A nanobody against D,D-heptose 1,7-bisphosphate phosphatase

Target, the Nitrososphaerota phosphatase or possibly one domain of it: MNKKKAIFLDRDGILNRNRDDYVKDISELEIFPNIENFIKKLQASGFLIIVVSNQSAINRGLTTHSNVDEIHASIQAYLNKFGANIDNFYYCPHTPAENCTCRKPKPGLLIKAIDDFSIDPLSSWMVGDRDSDVDAGESVGCKTIKIQENSCDFENILKTILS

Starting binder, a 118-residue nanobody: EVQLVESGGGLVQPGGSLRLSCAASGYTSSIYAMGWYRQAPGKGREFVAAITRLGITIYADSVKGRFTISRDNSKNTVYLQMNSLRAEDTAVYYCAANVRGSPRSVYWGQGTQVTVSS

Predicted starting complex, target first:
């Protein structure tokens, strides 16, 4: 059975606009234009597309698992209209004080995705807007790209990954 | 630049064991993960195992429980202990290293042949 390659993506600041007060429900969700083309090109090159995000607003009492699931369903529905698809969404609901194993930069979500999808991490990438994304990706052996949050720098990401 | 040299390949009977070594030299402080791939004749290169600087290990499903990857940081060397070898493990085994801040993000060794045959 062949191992698969993946693009691991942060959500906030990469696929939708980051908010300092958190994206707590669909009314606060602003999906960036052109993510569909970005995702389609990566999929066409044989990558699984997997979202891994920290969603501590849940355990801070500012939103719920149900609301976060609805946000993810909304992003997926948007992408599906254009023939693009995310293979799975993983998120961590914990605050830093909870000392979990899954909140980035800890690798728990990446390890779970690697196991669930039989991923080769050394042929895979982690793309995010924070040092914690880079640290999580490198800890499992992924190549990494850090961009400025909300920059929508998809052309440069594609050039780096697909070159 | 980083150079990788594999050793330890050879001919072994089914059920036998081999230990592969990969020695890294050059600018090794920027290596954050090392691993093994293999390529059988007429097939694509496939992932076998990896170990990161933090000691996290990852294995292909086909080798879990039979192969063990380990690292000797004092010598910049990664080992692949291969037990309970099967005919389908026959391949050229390549060492790979993922490197931070280099013109290349990945370096490859030349490969070492493993042949499992009665």
């Amino acid at each position: 059975m062949n191992k698969k390659k993946a693009i691991f993506l942060d959500r906030d600041g990469i696929l939708n606009r980051n908010r300092d007060d958190y994206v707590k429900d669909i009314s606060e969700l602003e999906i960036f234009p052109n993510i569909e083309n970005f995702i389609k090109k990566l999929q066409a090159s044989g990558f699984l597309i997997i979202v891994v995000s920290n969603q501590s607003a849940i355990n801070r009492g500012l939103t719920t698992h149900s609301n976060v699931d609805e946000i993810h369903a909304s992003i997926q529905a948007y992408l599906n209209k254009f023939g693009a698809n995310i293979d799975n969404f993983y998120y961590c609901p914990h605050t830093p004080a909870e000392n979990c194993t899954c909140r980035k930069p800890k690798p728990g979500l990446l390890i779970k995705a690697i196991d669930d999808f039989s991923i080769d991490p050394l042929s895979s990438w982690m793309v995010g807007d924070r040092d914690s994304d880079v640290d999580a990706g490198e800890s499992v052996g992924c190549k990494t790209i850090k961009i400025q949050e909300n920059s929508c720098d998809f052309e440069n990401i594609l050039k780096t990954i697909l070159s | 630049e980083v150079q990788l040299v594999e050793s330890g390949g050879g001919l072994v009977q089914p059920g036998g064991s081999l230990r592969l070594s990969c020695a890294a030299s050059g600018y090794t402080s920027s290596i954050y993960a090392m691993g093994w791939y293999r390529q059988a004749p007429g097939k694509g290169r496939e992932f076998v195992a990896a170990i990161t600087r933090l000691g996290i290990t990852i294995y292909a499903d086909s080798v879990k429980g039979r192969f063990t990857i380990s690292r000797d940081n004092s010598k910049n060397t990664v080992y692949l202990q291969m037990n309970s070898l099967r005919a389908e493990d026959t391949a050229v085994y390549y060492c790979a290293a993922n490197v931070r801040g280099s013109p290349r993000s990945v370096y490859w060794g030349q490969g070492t042949q493993v042949t499992v045959s009665s």

The site combined nonpolar target residues, including I111, I114, P121 and L122, with charged ones such as K3 and D120 and the stretch from E138 to C142, where a helix ran into a loop. The nanobody met it with framework residues and all three binding loops, CDR1, CDR2 and CDR3. Numbering runs sequentially along each chain, without an antibody scheme.

All structures and binding effects here were computed, and would need experiments to confirm them. Each variant was built on and compared with the template, the best design up to that point. Every swap names a binder residue.

1. Modelling suggested that Y32G with L54Y greatly hindered recognition of the target. In CDR1, Y32 had rested on the target's E138, G141 and C142 and hydrogen-bonded to the C142 backbone, while L54 in CDR2 lay against target S139. The variant docked differently, with G32 just grazing target D115 and Y54 against target M1 and S118. Neither swap was carried forward.

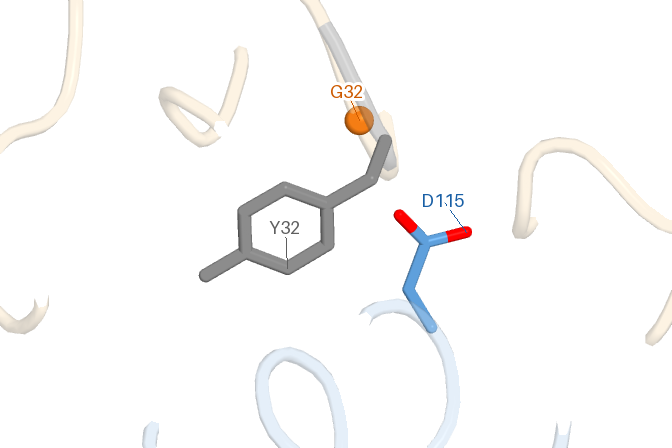
Y32G near target D115, with the old binder laid onto the new pose, the old side chain gray, the new orange and target residues blue. Dashes in these pictures mark polar contacts in a single prediction; the text goes by what most predictions agree on, which may be fewer bonds.

2. G35I with L54H, compared with the template, was predicted to reduce affinity sharply, and no reliable pose emerged. G35 in CDR1 had only brushed the target's L122. A branched side chain there may have lacked room, or the more polar histidine may have suited target S139 poorly.

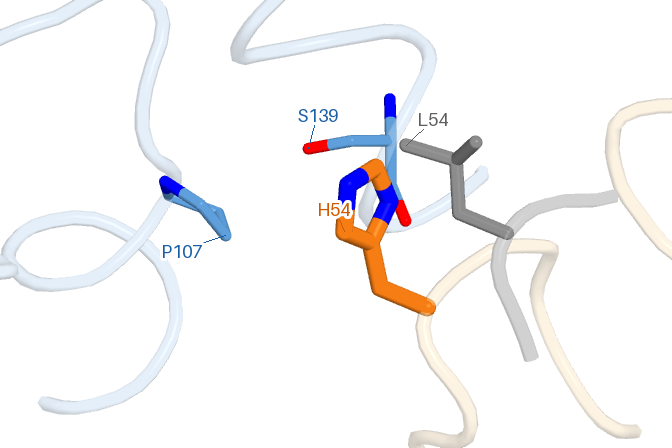
L54H with target P107 and S139.

3. After Y32F and I58G, the binder was expected to bind far more loosely, and it could not be placed with confidence. Phenylalanine lacked the hydroxyl that presumably bonded to the target's C142 backbone, while glycine removed the CDR2 side chain that had covered target I114 and P121. Either loss could have mattered.

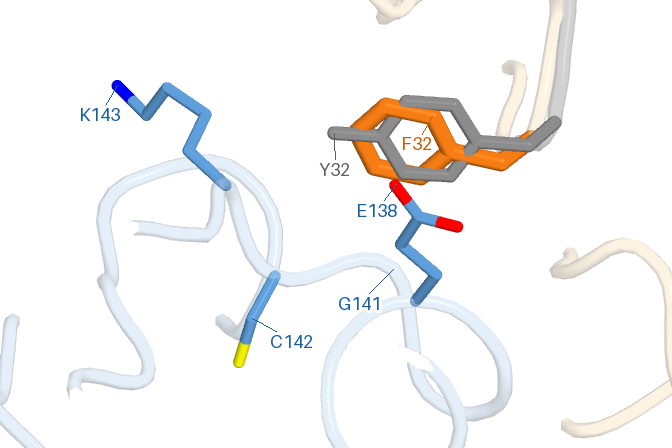
Y32F with target E138, G141, C142 and K143.

4. Y32W alone modified the binder, and its predicted affinity fell. Tryptophan kept the packing on the target's E138, G141 and C142 and reached K143, but lost the hydrogen bond to C142. Elsewhere, binder P103 met target W125, and binder Y59 lost its backbone bond to target K3. Extra ring surface apparently did not make up for the missing bonds, so Y32 stayed.

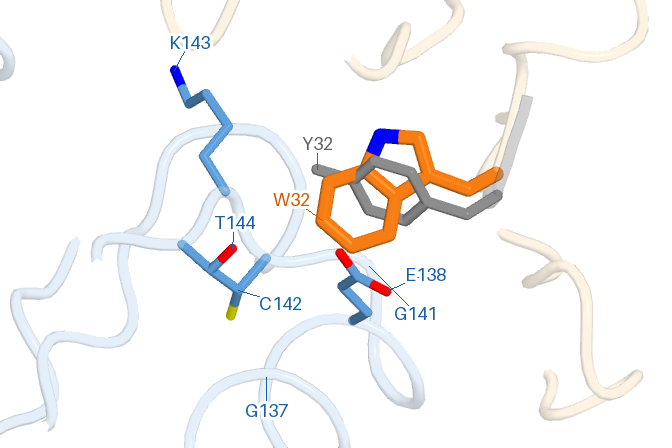
Y32W with the target stretch from G137 to T144.

5. For the variant with Y32F and A50N, the computed verdict was strongly detrimental, with no dependable pose. A50 in CDR2 had sat against the target's L122, a nonpolar neighbour that would offer asparagine's amide no partner. The tyrosine hydroxyl was also gone again, so the cause remained ambiguous.

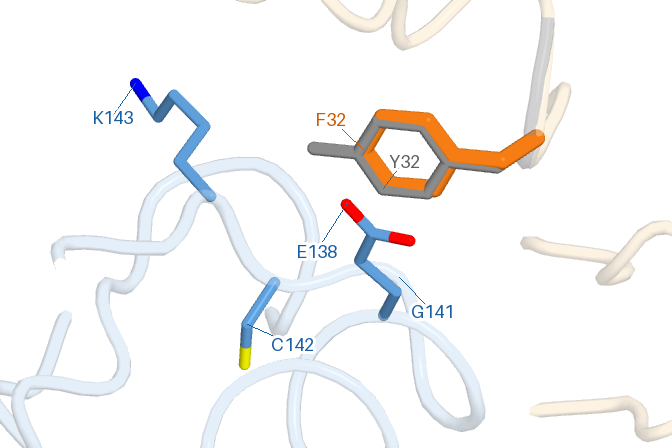
Y32F laid onto the earlier design's pose, with target E138, G141, C142 and K143.

6. The model suggested that S105Y enhanced recognition of the target. This CDR3 serine had scarcely reached the target's K143, whereas tyrosine lay against W125, K143 and T160. The added surface plausibly outweighed the loss of packing by binder F47, I56 and A60 on target P121, S139 and K3, respectively. This variant became the template.

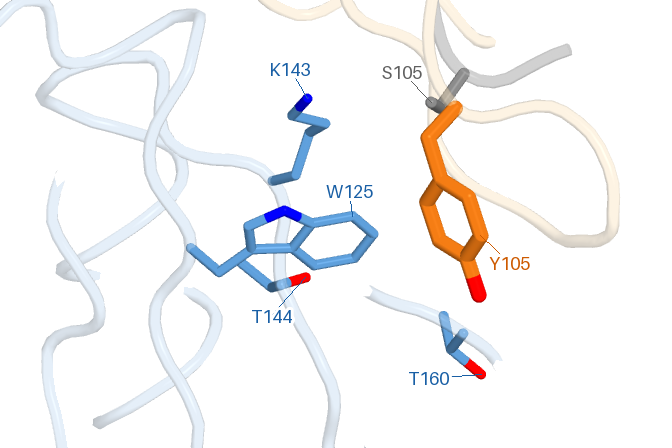
S105Y with target W125, K143, T144 and T160.

7. L54K, relative to the new template, was predicted to reduce affinity severely, leaving no trustworthy pose. Leucine had packed on the target's S139, at the end of a helix. Since this swap came alone, the penalty belonged to lysine, whose charge may have been costly to tuck against a neutral residue.

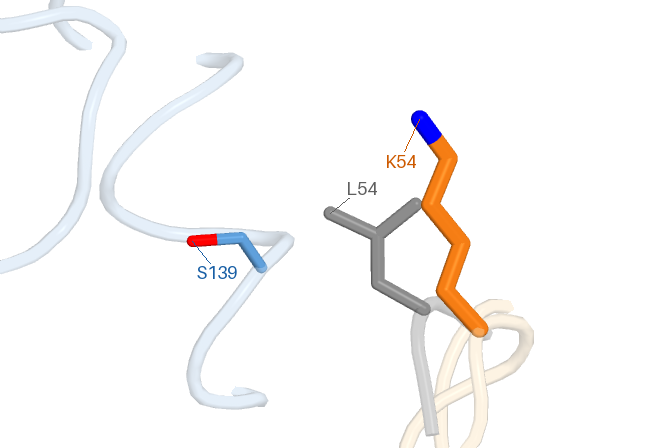
L54K laid onto the earlier design's pose, with target S139.

8. After R104E and V106L in CDR3, the binder was predicted to bind tighter. Neither residue at 104 made a lasting target contact, but the longer L106 reached the target's L122, which valine had not. Binder F47, I56 and I58 picked up packing on target P121, S139 and I114, while binder N98 stopped packing on L122 and Y105 left target T160. The leucine pairing offered a plausible explanation, though the charge reversal could also have contributed. Both swaps entered the template.

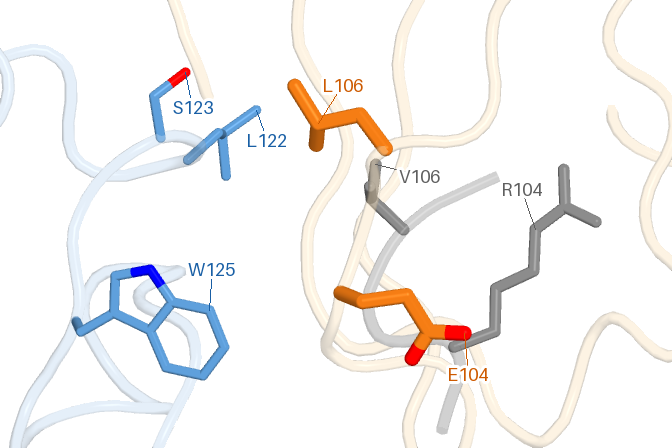
V106L and R104E with target L122, S123 and W125.

9. G35I and R100L went in together, and modelled affinity fell steeply, with no convincing pose. R100 in CDR3 had formed a salt bridge with the target's E138, which leucine could not replace. Isoleucine also added bulk where glycine had grazed target L122, so the lost charge pair was only one candidate cause.

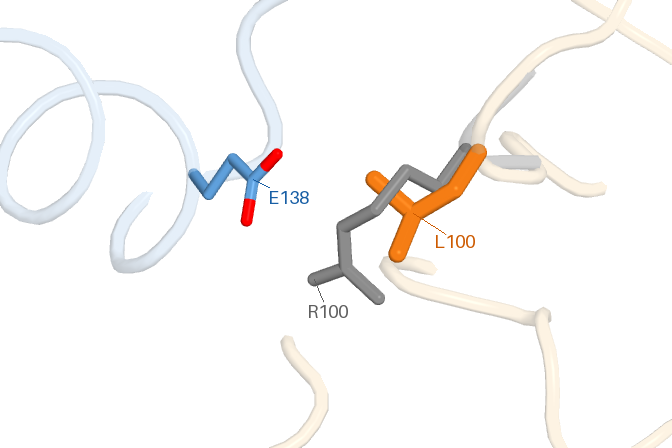
R100L laid onto the earlier design's pose, with target E138.

10. The T52Y and R100N variant was judged highly detrimental in the prediction, and its placement was uncertain. T52 in CDR2 had nestled against the target's S139 and V140 and hydrogen-bonded to the S139 backbone. Tyrosine was probably too long to reproduce that fit, and neutral asparagine could not keep the salt bridge to target E138.

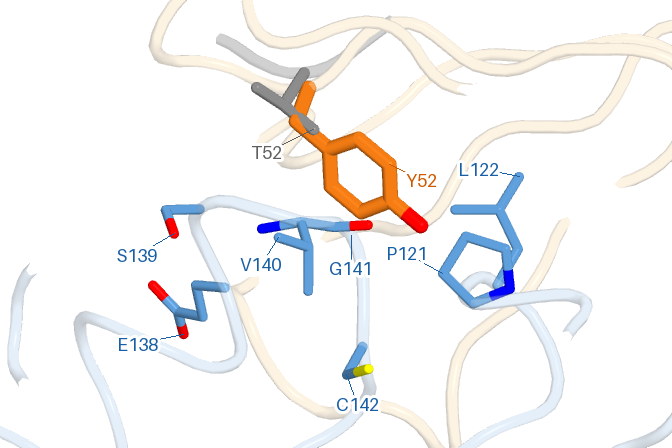
T52Y laid onto the earlier design's pose, with target P121, L122 and E138 to C142.

11. Calculations suggested that Y32M with G35T badly hindered recognition. The binder adopted another pose, in which M32 lay on the target's D69, having left E138, G141 and C142, and T35 had no consistent partner. Losing the tyrosine's ring and hydroxyl, or filling the space at 35, may have undermined the original arrangement.

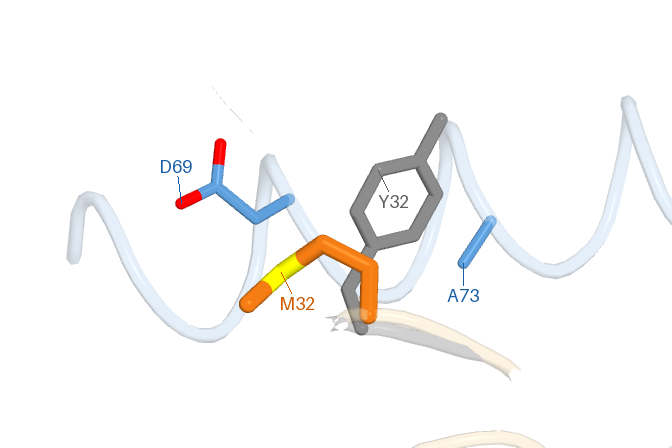
Y32M with target D69 and A73, the old binder laid onto the new pose.

12. L54F with I56Y, set against the template, was predicted to enhance affinity. F54 stayed on the target's S139, while position 56 in CDR2 traded target P107 and S139 for I111 and V140. Binder A33 gained packing on target L122, although binder Y37, F47 and I58 lost theirs on target L122, P121 and I114. A broad ring across two nonpolar side chains may have driven the gain, but neither swap was isolated. Both were carried forward.

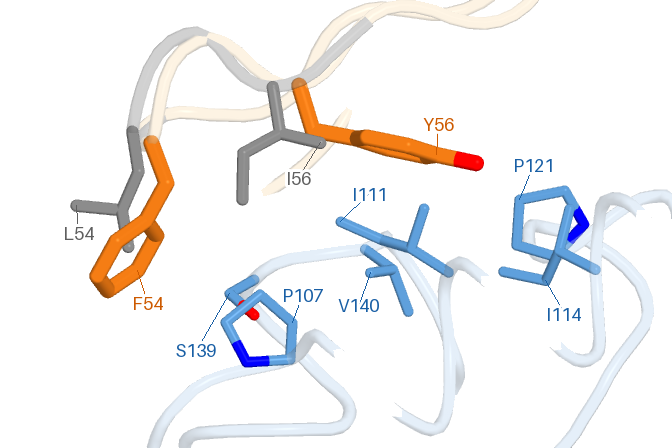
I56Y and L54F with target P107, I111, I114, P121, S139 and V140.

13. After Y32L and Y56F, the binder was expected to bind much more loosely. F56 still covered the target's I111 and V140, but L32 retained only target E138. Binder A33 left target G141, and binder N98 lost its hydrogen bond to the target's L122 backbone. Binder Y105 gained packing and a hydrogen bond at target S123, apparently too little to compensate. The contacts pointed toward position 32, without ruling out a role for the hydroxyl at 56.

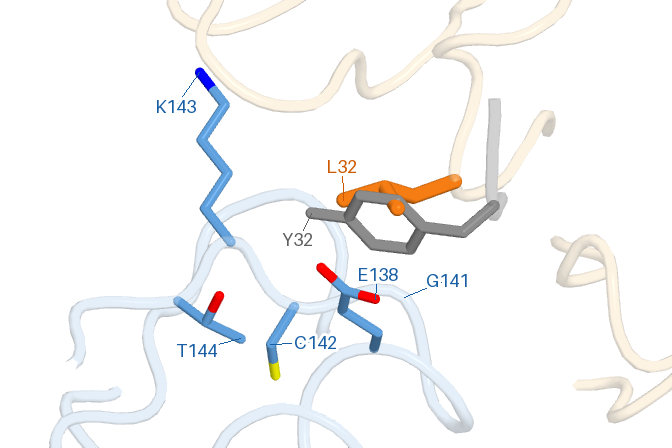
Y32L with target E138 and G141 to T144.

14. F54V and Y105S altered the binder together, and its predicted affinity rose. Valine still packed on the target's S139, so a ring seemed unnecessary there. In this template, Y105 had been holding target K143 through a backbone hydrogen bond, and the restored serine made no stable contact. The contacts did not explain the gain, though the earlier value of Y105 may have depended on its neighbours. This variant became the template.

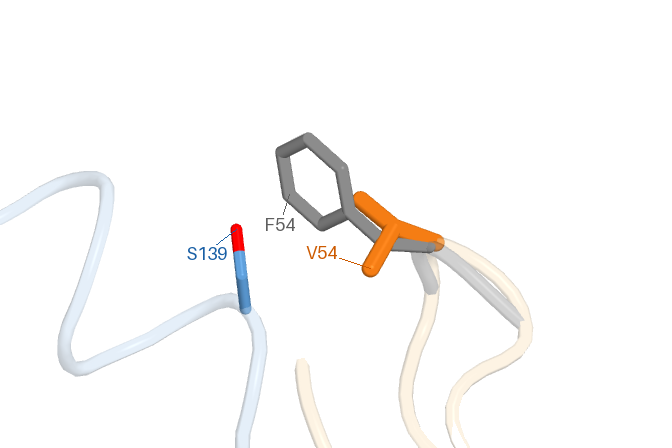
F54V with target S139.

15. For Y32N with Y59F, the modelled verdict was heavily detrimental. F59 in CDR2 kept the bond to the target's K3, as expected for one made through the backbone. N32 touched target E138 and bonded to its backbone but no longer reached G141 or C142. Binder A33 also left G141, while binder R100 added packing on E138. A short polar side chain seemed a poor substitute for tyrosine, although Y59F may have shared the cost.

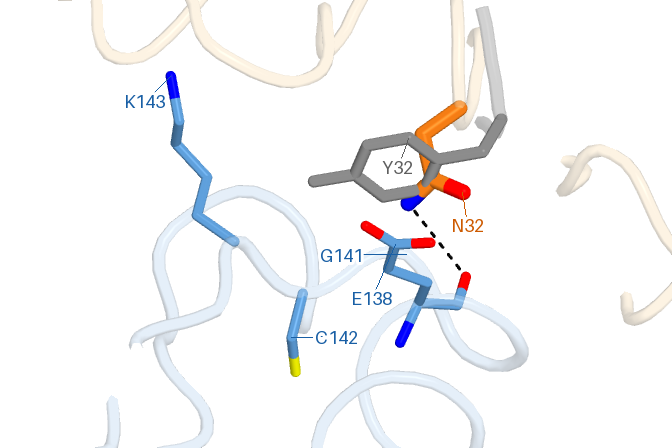
Y32N with target E138, G141, C142 and K143.

16. The model suggested that Y56M greatly hindered recognition of the target. Methionine lay against the target's I111 and V140 just as tyrosine had, so the contacts alone did not account for the drop. A rigid, flat ring may have fitted that surface better than a flexible chain. Y56 was retained.

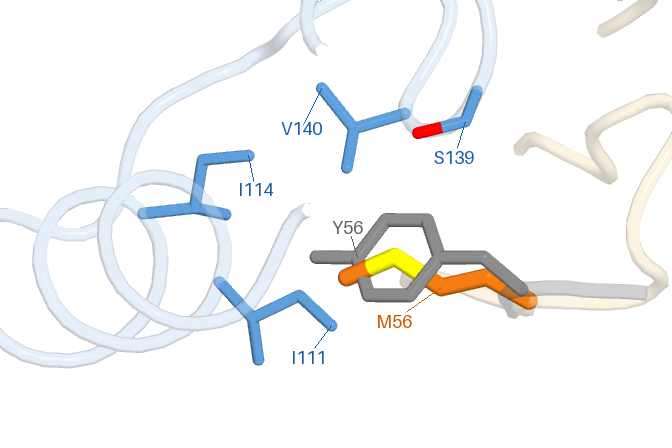
Y56M with target I111, I114, S139 and V140.

The best design overall was variant 14, which differed from the start by L54V, I56Y, R104E and V106L. It was predicted to bind far better than the starting nanobody, with a confidently modelled interface.

Final binder: EVQLVESGGGLVQPGGSLRLSCAASGYTSSIYAMGWYRQAPGKGREFVAAITRVGYTIYADSVKGRFTISRDNSKNTVYLQMNSLRAEDTAVYYCAANVRGSPESLYWGQGTQVTVSS

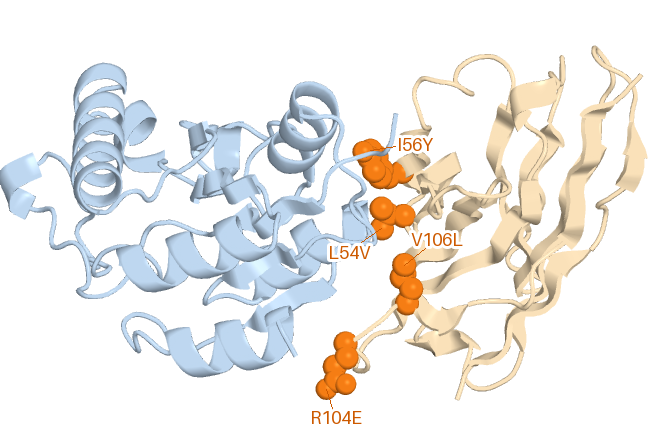
The whole final complex, with the target pale blue, the binder pale orange and side chains that differ from the start as orange spheres.

For this target, the predictions favored two binder tyrosines. Y32 lay along the target's E138, G141 and C142 and bonded to the C142 backbone; every variant replacing it fared worse, though only tryptophan was tried alone. Y56 covered target I111 and V140, where methionine was a poor replacement. Binder position 54 accommodated nonpolar leucine, phenylalanine or valine against target S139, whereas lysine was strongly disfavored. Leucine at 106, introduced with E104, joined the small A33 and A50 around target L122, and a large side chain at 105 proved dispensable.

The favored designs also kept T52 bonded to the target's S139 backbone, R100 paired with target E138, nonpolar I58 on target I114 and P121, and glycine at 35. Enlarging 35, 50 or 52, stripping 58 or neutralizing 100 looked best avoided, although each was tested only alongside another swap. The interface was completed by binder N98 bonding to the target backbone at L122 and G141, Y37 and F47 meeting target D120, the Y59 backbone holding target K3, and P103 resting on target W125.